A proline in a loop just beyond a helix is the landmark of this site on the target, a putative thioesterase domain-containing protein. The binder is a nanobody of 124 residues.

Target sequence: MTSDCTAVEQYLHEHIPISAAMAVTVSAIHPQVILSVPLQPNINHRQTGFGGSISTLAILSAWTFVHIQLQPLPKPYRIVIQDNSVEYLQPVTSDFEARCASPSPETWQRFLKILQRKGKSRIQLAAEVYAVDQLVGTFTGNYVALDIQKA

Starting binder: EVQLVESGGRLVRTGGSLRLSCAASGFTSSYYAIGWFRQAPGKEREVVAAITSGGGTTWHADFVKGRFTISRDNAKNTVYLQMNSLKPEDTAVYYCAAPGFGGKVDREEDYAYWGQGTQVTVSS

Every structure and binding change here is a computed prediction, not an observation. Numbering is sequential along each chain.

At the start, the binder's CDR3 runs along the target loop around that proline, Pro72, while CDR2 meets target Gln69 and Trp108. Each step edits the incumbent, the best design so far.

## Step 1: position 104

Threonine in place of binder Lys104 is compared with the incumbent, and its predicted binding is far worse. The lysine rests against target Pro72 and hydrogen-bonds to the backbone of Gln71 and Leu73. Threonine is probably too short to do so, though the variant cannot be placed reliably.

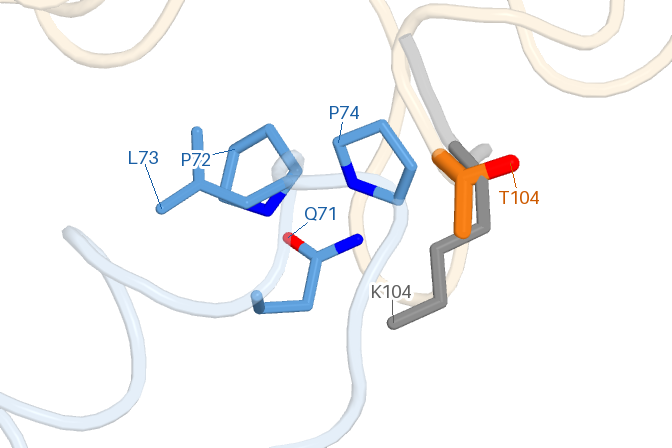
Threonine in place of Lys104 near target Gln71, Pro72 and Leu73, with the old side chain gray, the new orange and target residues blue. The close-ups each come from a single predicted structure, whose polar contacts are dashed; only those that persist from model to model count as bonds in the text.

## Step 2: positions 30 and 55

With histidine in place of Ser30 and alanine in place of Gly55, the binder is expected to outbind the incumbent. Position 30 stays peripheral, while Ala55 settles against target Gln69 and Trp108. The added methyl plausibly outweighs a lost backbone hydrogen bond from binder Gly56 to target Gln109, but this step cannot separate the edits. Both carry forward.

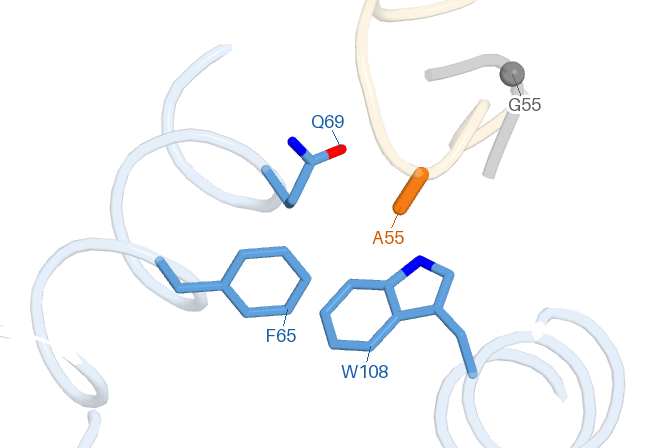
Alanine in place of Gly55 near target Phe65, Gln69 and Trp108, the old binder overlaid on the new pose.

## Step 3: positions 31 and 106

Putting histidine in place of Tyr31 and leucine in place of Asp106 would severely compromise predicted binding. In the incumbent, the Tyr31 backbone hydrogen-bonds to target Asp4, and Asp106 lies against target Pro74. No dependable complex emerges to show which edit does the damage.

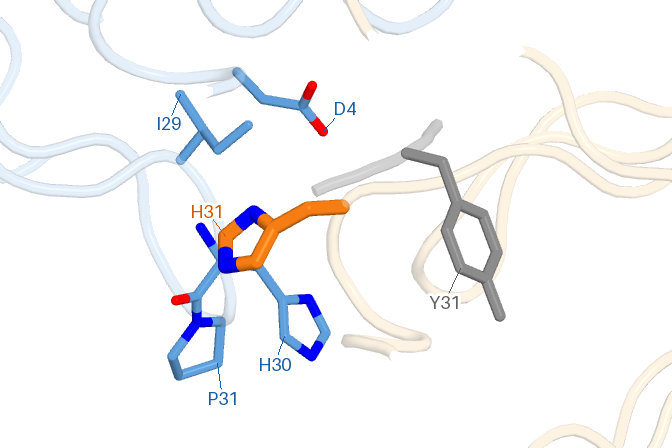
Histidine in place of Tyr31 near target Asp4 and Ile29, overlaid on the earlier pose.

## Step 4: positions 32, 57 and 105

This variant has leucine in place of Tyr32, serine in place of Thr57 and aspartate in place of Val105. Its computed binding is far worse, and its placement uncertain. Serine lacks the methyl that Thr57 brings near target Leu73 and Leu112, and aspartate would put charge against nonpolar Pro72 and Pro74. Any of the three edits could contribute.

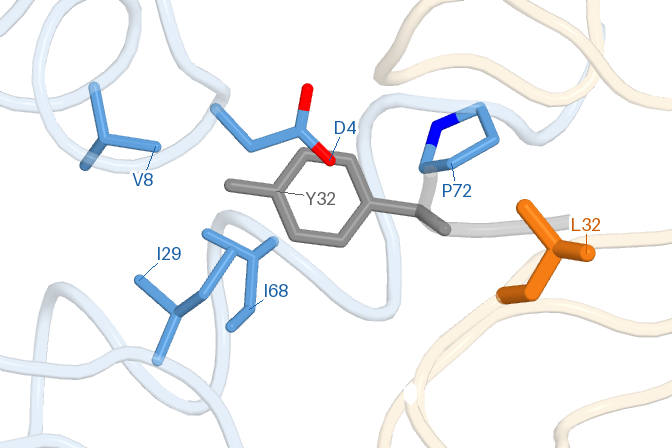
Leucine in place of Tyr32 near target Ile68 and Pro72, overlaid on the earlier pose.

## Step 5: positions 32, 57 and 105 again

With isoleucine in place of Tyr32, valine in place of Thr57 and leucine in place of Val105, the binder is predicted to underperform the incumbent. Valine matches threonine's shape but lacks its hydroxyl, and the hydrogen bonds to target Gln69 and Trp108 disappear. Leu105 loses target Pro74, while Ile32 trades target Pro72 for Asp4 and Ile29. The new contacts apparently do not cover the losses.

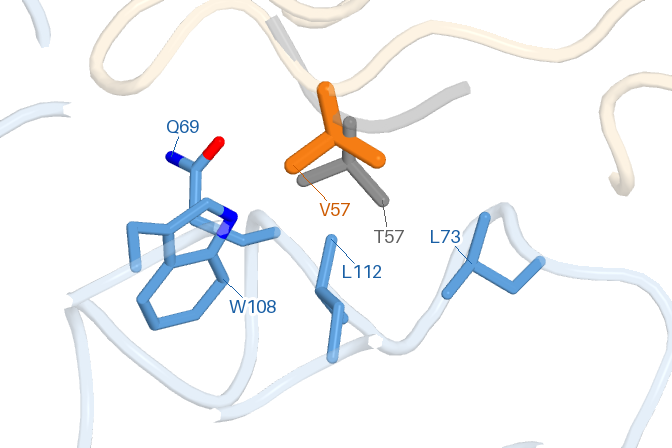
Valine in place of Thr57 among target Gln69, Leu73, Trp108 and Leu112.

## Step 6: positions 32, 54 and 99

Putting asparagine in place of Tyr32, glutamine in place of Gly54 and methionine in place of Pro99 would improve modelled binding. Met99 takes over the contact with target Pro72 that the smaller Asn32 largely gives up. Gln54 reaches target His30, Phe65 and Ile68, and hydrogen-bonds to Gln69 and the Pro31 backbone. All three carry forward, their individual shares unresolved here.

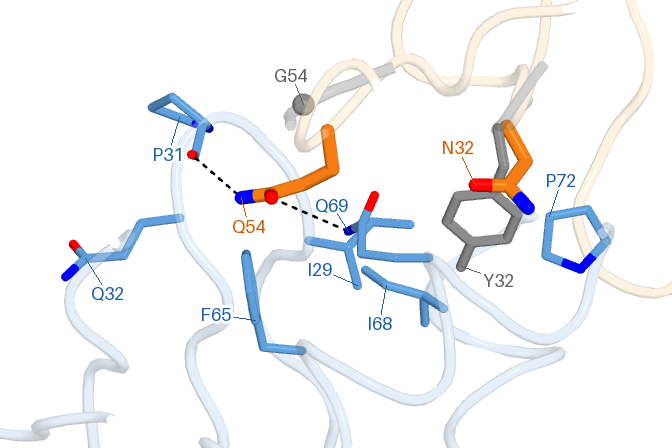
Glutamine in place of Gly54 and asparagine in place of Tyr32, near target Pro31, Phe65, Ile68, Gln69 and Pro72.

## Step 7: position 105

Leucine in place of Val105 is now tried alone, and predicted binding is worse. The backbone hydrogen bond with target Pro72 survives, but contact with Pro74 goes, as in step 5. Compact, beta-branched valine seems to fit the two proline rings better.

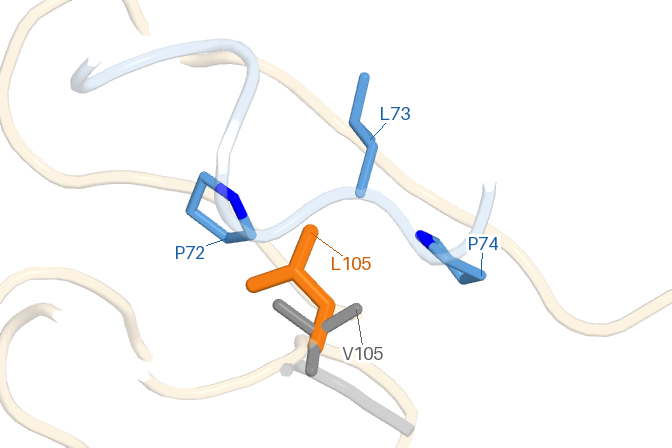
Leucine in place of Val105 beside target Pro72, Leu73 and Pro74.

## Step 8: position 30

With serine in place of its His30, the binder is expected to track the incumbent closely. Either residue only grazes target Met1 and Asp4, which points to Ala55 as the likelier source of the gain in step 2. The histidine stays.

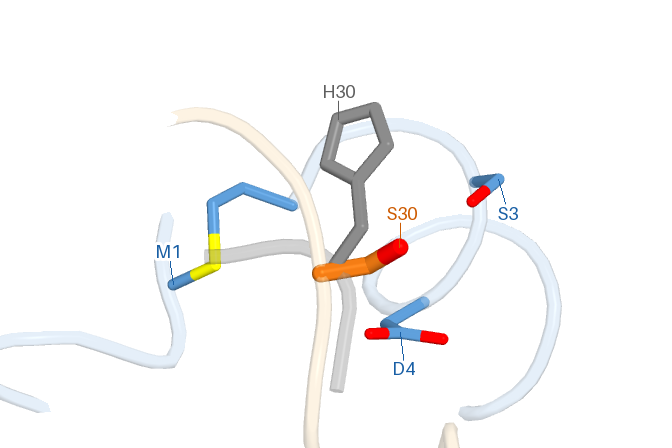
Serine in place of binder His30 near target Met1, Ser3 and Asp4.

## Step 9: position 32

Restoring tyrosine in place of Asn32 would compromise predicted binding. The ring meets target Ile68 and Pro72, and a hydrogen bond to the Ile68 backbone appears. However, binder Met99, Ala55 and Phe101 lose contact with target Pro72, Phe65 and Ile68, respectively. The tyrosine appears to make its contacts at its neighbours' expense.

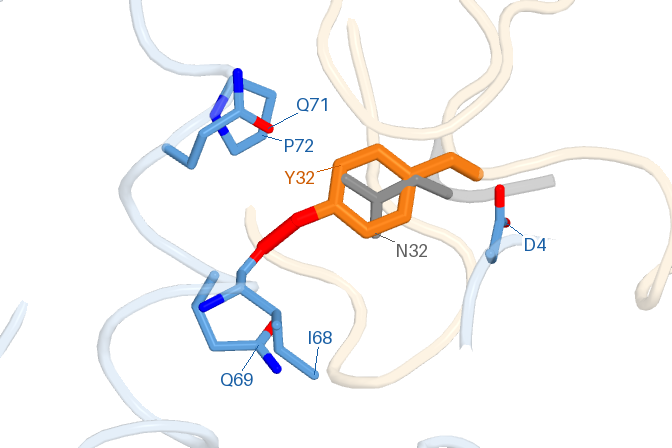
Tyrosine in place of Asn32 near target Ile68 and Pro72.

## Step 10: position 101

Tyrosine in place of Phe101 is set against the incumbent, and its computed binding is better. The ring keeps its seat among target Asp4, Ala7, Val8, His67 and Gln71, giving up Ile68 but adding a hydrogen bond to His67. The new hydroxyl likely suits this partly polar patch. Tyr101 carries forward.

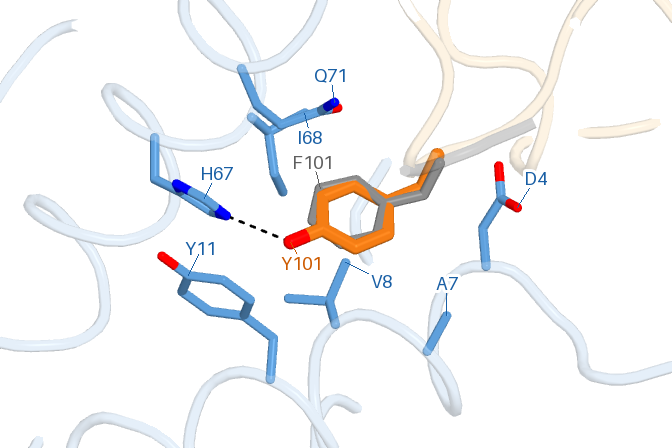
Tyrosine in place of Phe101 among target Asp4, Ala7, Val8, His67 and Gln71.

## Step 11: positions 30 and 102

With serine in place of His30 and lysine in place of Gly102, the binder is predicted to fall behind the incumbent. Ser30 now touches the target's His30 and Lys102 reaches target Ala7, but the glycine's backbone hydrogen bond to target Gln71 is gone. Since the serine alone is neutral in step 8, lysine is the likelier cause, perhaps by reshaping the loop.

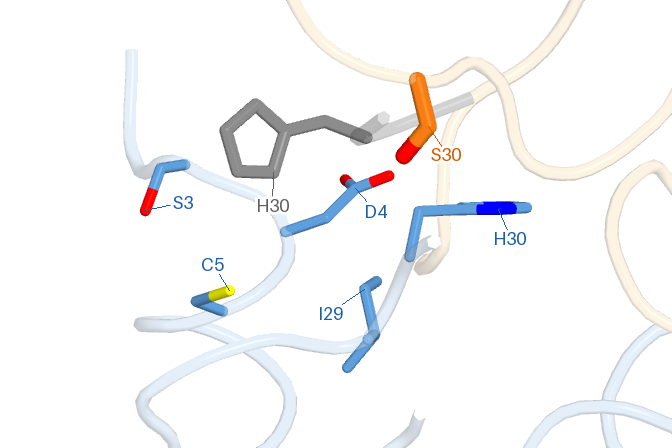
Serine in place of binder His30 near target Asp4, Ile29 and His30.

## Step 12: positions 53, 57 and 101

Putting glycine in place of Ser53, arginine in place of Thr57 and glutamate in place of Tyr101 would sharply weaken predicted binding. Without a trustworthy structure, the reasons are conjecture. Arginine may be too large for the threonine's niche, and glutamate swaps an aromatic ring for negative charge beside target Asp4.

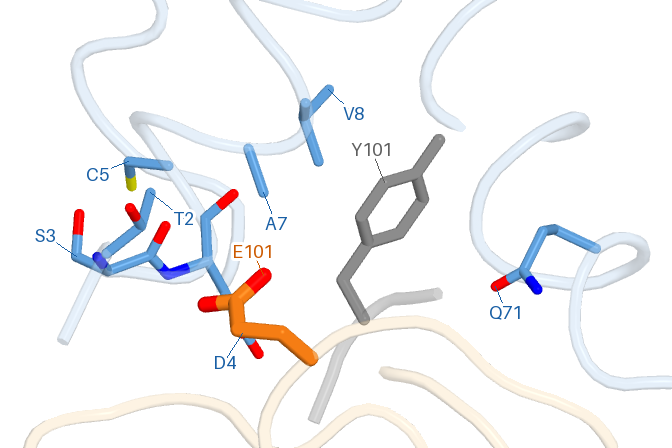
Glutamate in place of Tyr101 near target Asp4, Ala7 and Val8, overlaid on the earlier pose.

## Step 13: positions 52, 53 and 106

This variant has serine in place of Thr52, glycine in place of Ser53 and glutamate in place of Asp106. Its modelled binding is about equivalent, so the incumbent stays. Glu106 preserves the charge and the contact with target Pro74. Position 52 loses its hydrogen bond to target Gln69, and the contacts do not explain why no cost shows.

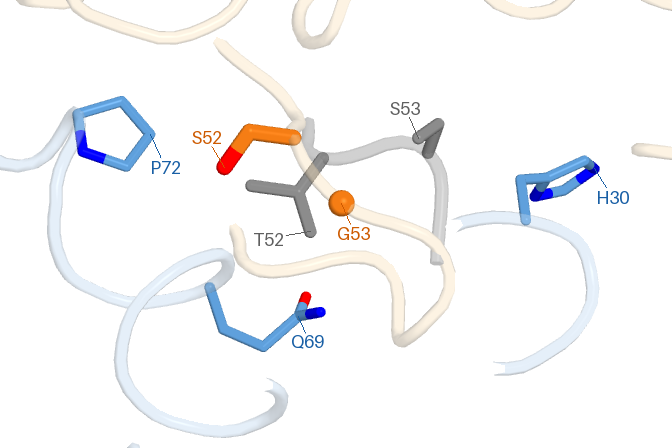
Serine in place of Thr52 and glycine in place of Ser53, near target His30, Gln69 and Pro72.

## Step 14: position 54

With glycine back in place of Gln54, the binder is expected to outbind the incumbent. Side-chain contacts with target Phe65 and Gln69 go, and a backbone hydrogen bond to Gln69 shifts from binder Ala55 to Ser53. Contacts alone do not explain the gain, though glycine may let CDR2 turn with less strain. Gly54 carries forward.

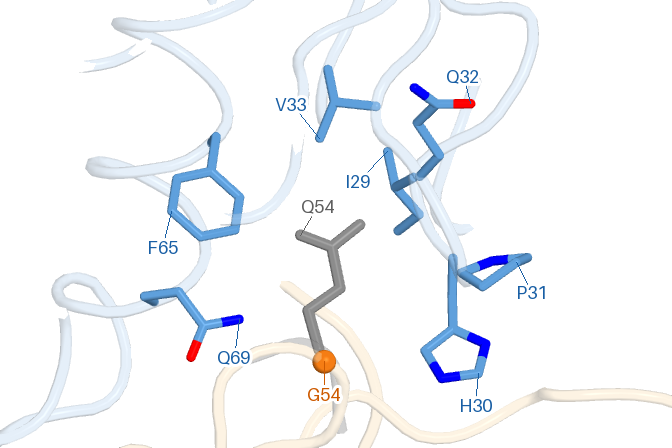
Glycine in place of Gln54 near target His30, Phe65 and Gln69.

## Step 15: position 104

Putting asparagine in place of Lys104 would compromise computed binding. Asparagine only skims target Gln71, Pro72 and Leu73, making neither of the lysine's hydrogen bonds. Together with step 1, this suggests that the loop's backbone carbonyls call for a long side chain tipped with a donor.

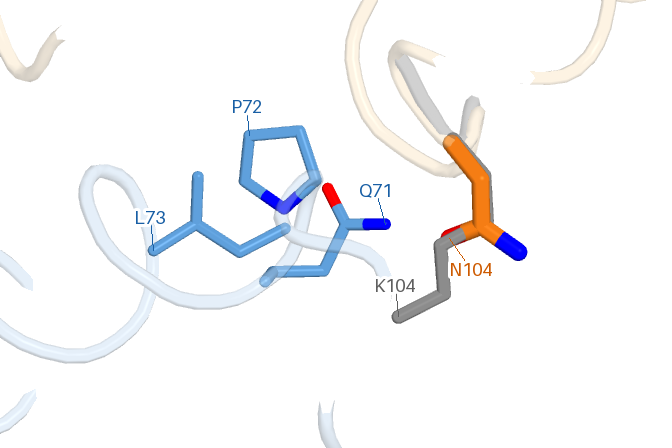
Asparagine in place of Lys104 beside target Gln71, Pro72 and Leu73.

## What the predictions favor

The best design is the incumbent from step 14, with a confidently modelled interface and predicted binding far better than the start's. It differs from the start by His30, Asn32, Ala55, Met99 and Tyr101.

Final binder: EVQLVESGGRLVRTGGSLRLSCAASGFTSHYNAIGWFRQAPGKEREVVAAITSGAGTTWHADFVKGRFTISRDNAKNTVYLQMNSLKPEDTAVYYCAAMGYGGKVDREEDYAYWGQGTQVTVSS

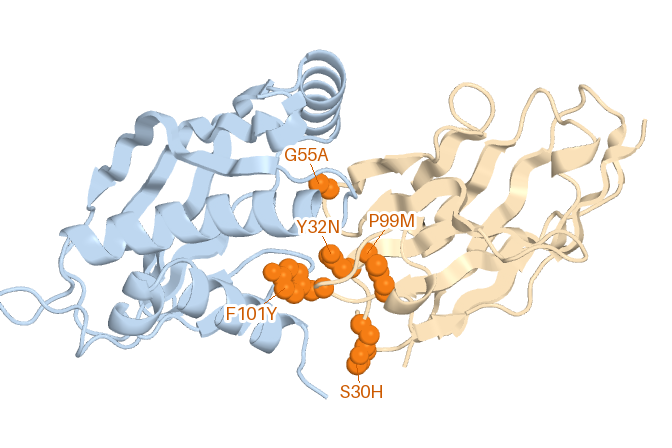
The whole final complex, target pale blue and binder pale orange, with side chains that differ from the start as orange spheres.

Along the target's Pro72 loop, the predictions favor a long lysine at binder position 104, a compact valine at 105 and glycine at 102, whose backbone bonds to target Gln71. Against the neighbouring helices they favor tyrosine at 101, an aromatic ring that can also hydrogen-bond to target His67. Asparagine is preferred to tyrosine at 32 alongside Met99, though the methionine is never tested alone.

In CDR2 they favor glycine at 54, probably alanine at 55, and threonine at 57, which combines hydrogen bonds to target Gln69 and Trp108 with nonpolar contact to Leu73 and Leu112. The evidence for 57 comes only from combined edits. Binder positions 30, 52, 53 and 106 tolerate some modest changes.

The predictions argue against shortening Lys104, enlarging Val105 or adding bulk at 32, 54 or 102. More tentatively, they disfavor removing the hydroxyl at 57 or placing charge at 57, 101 or 105.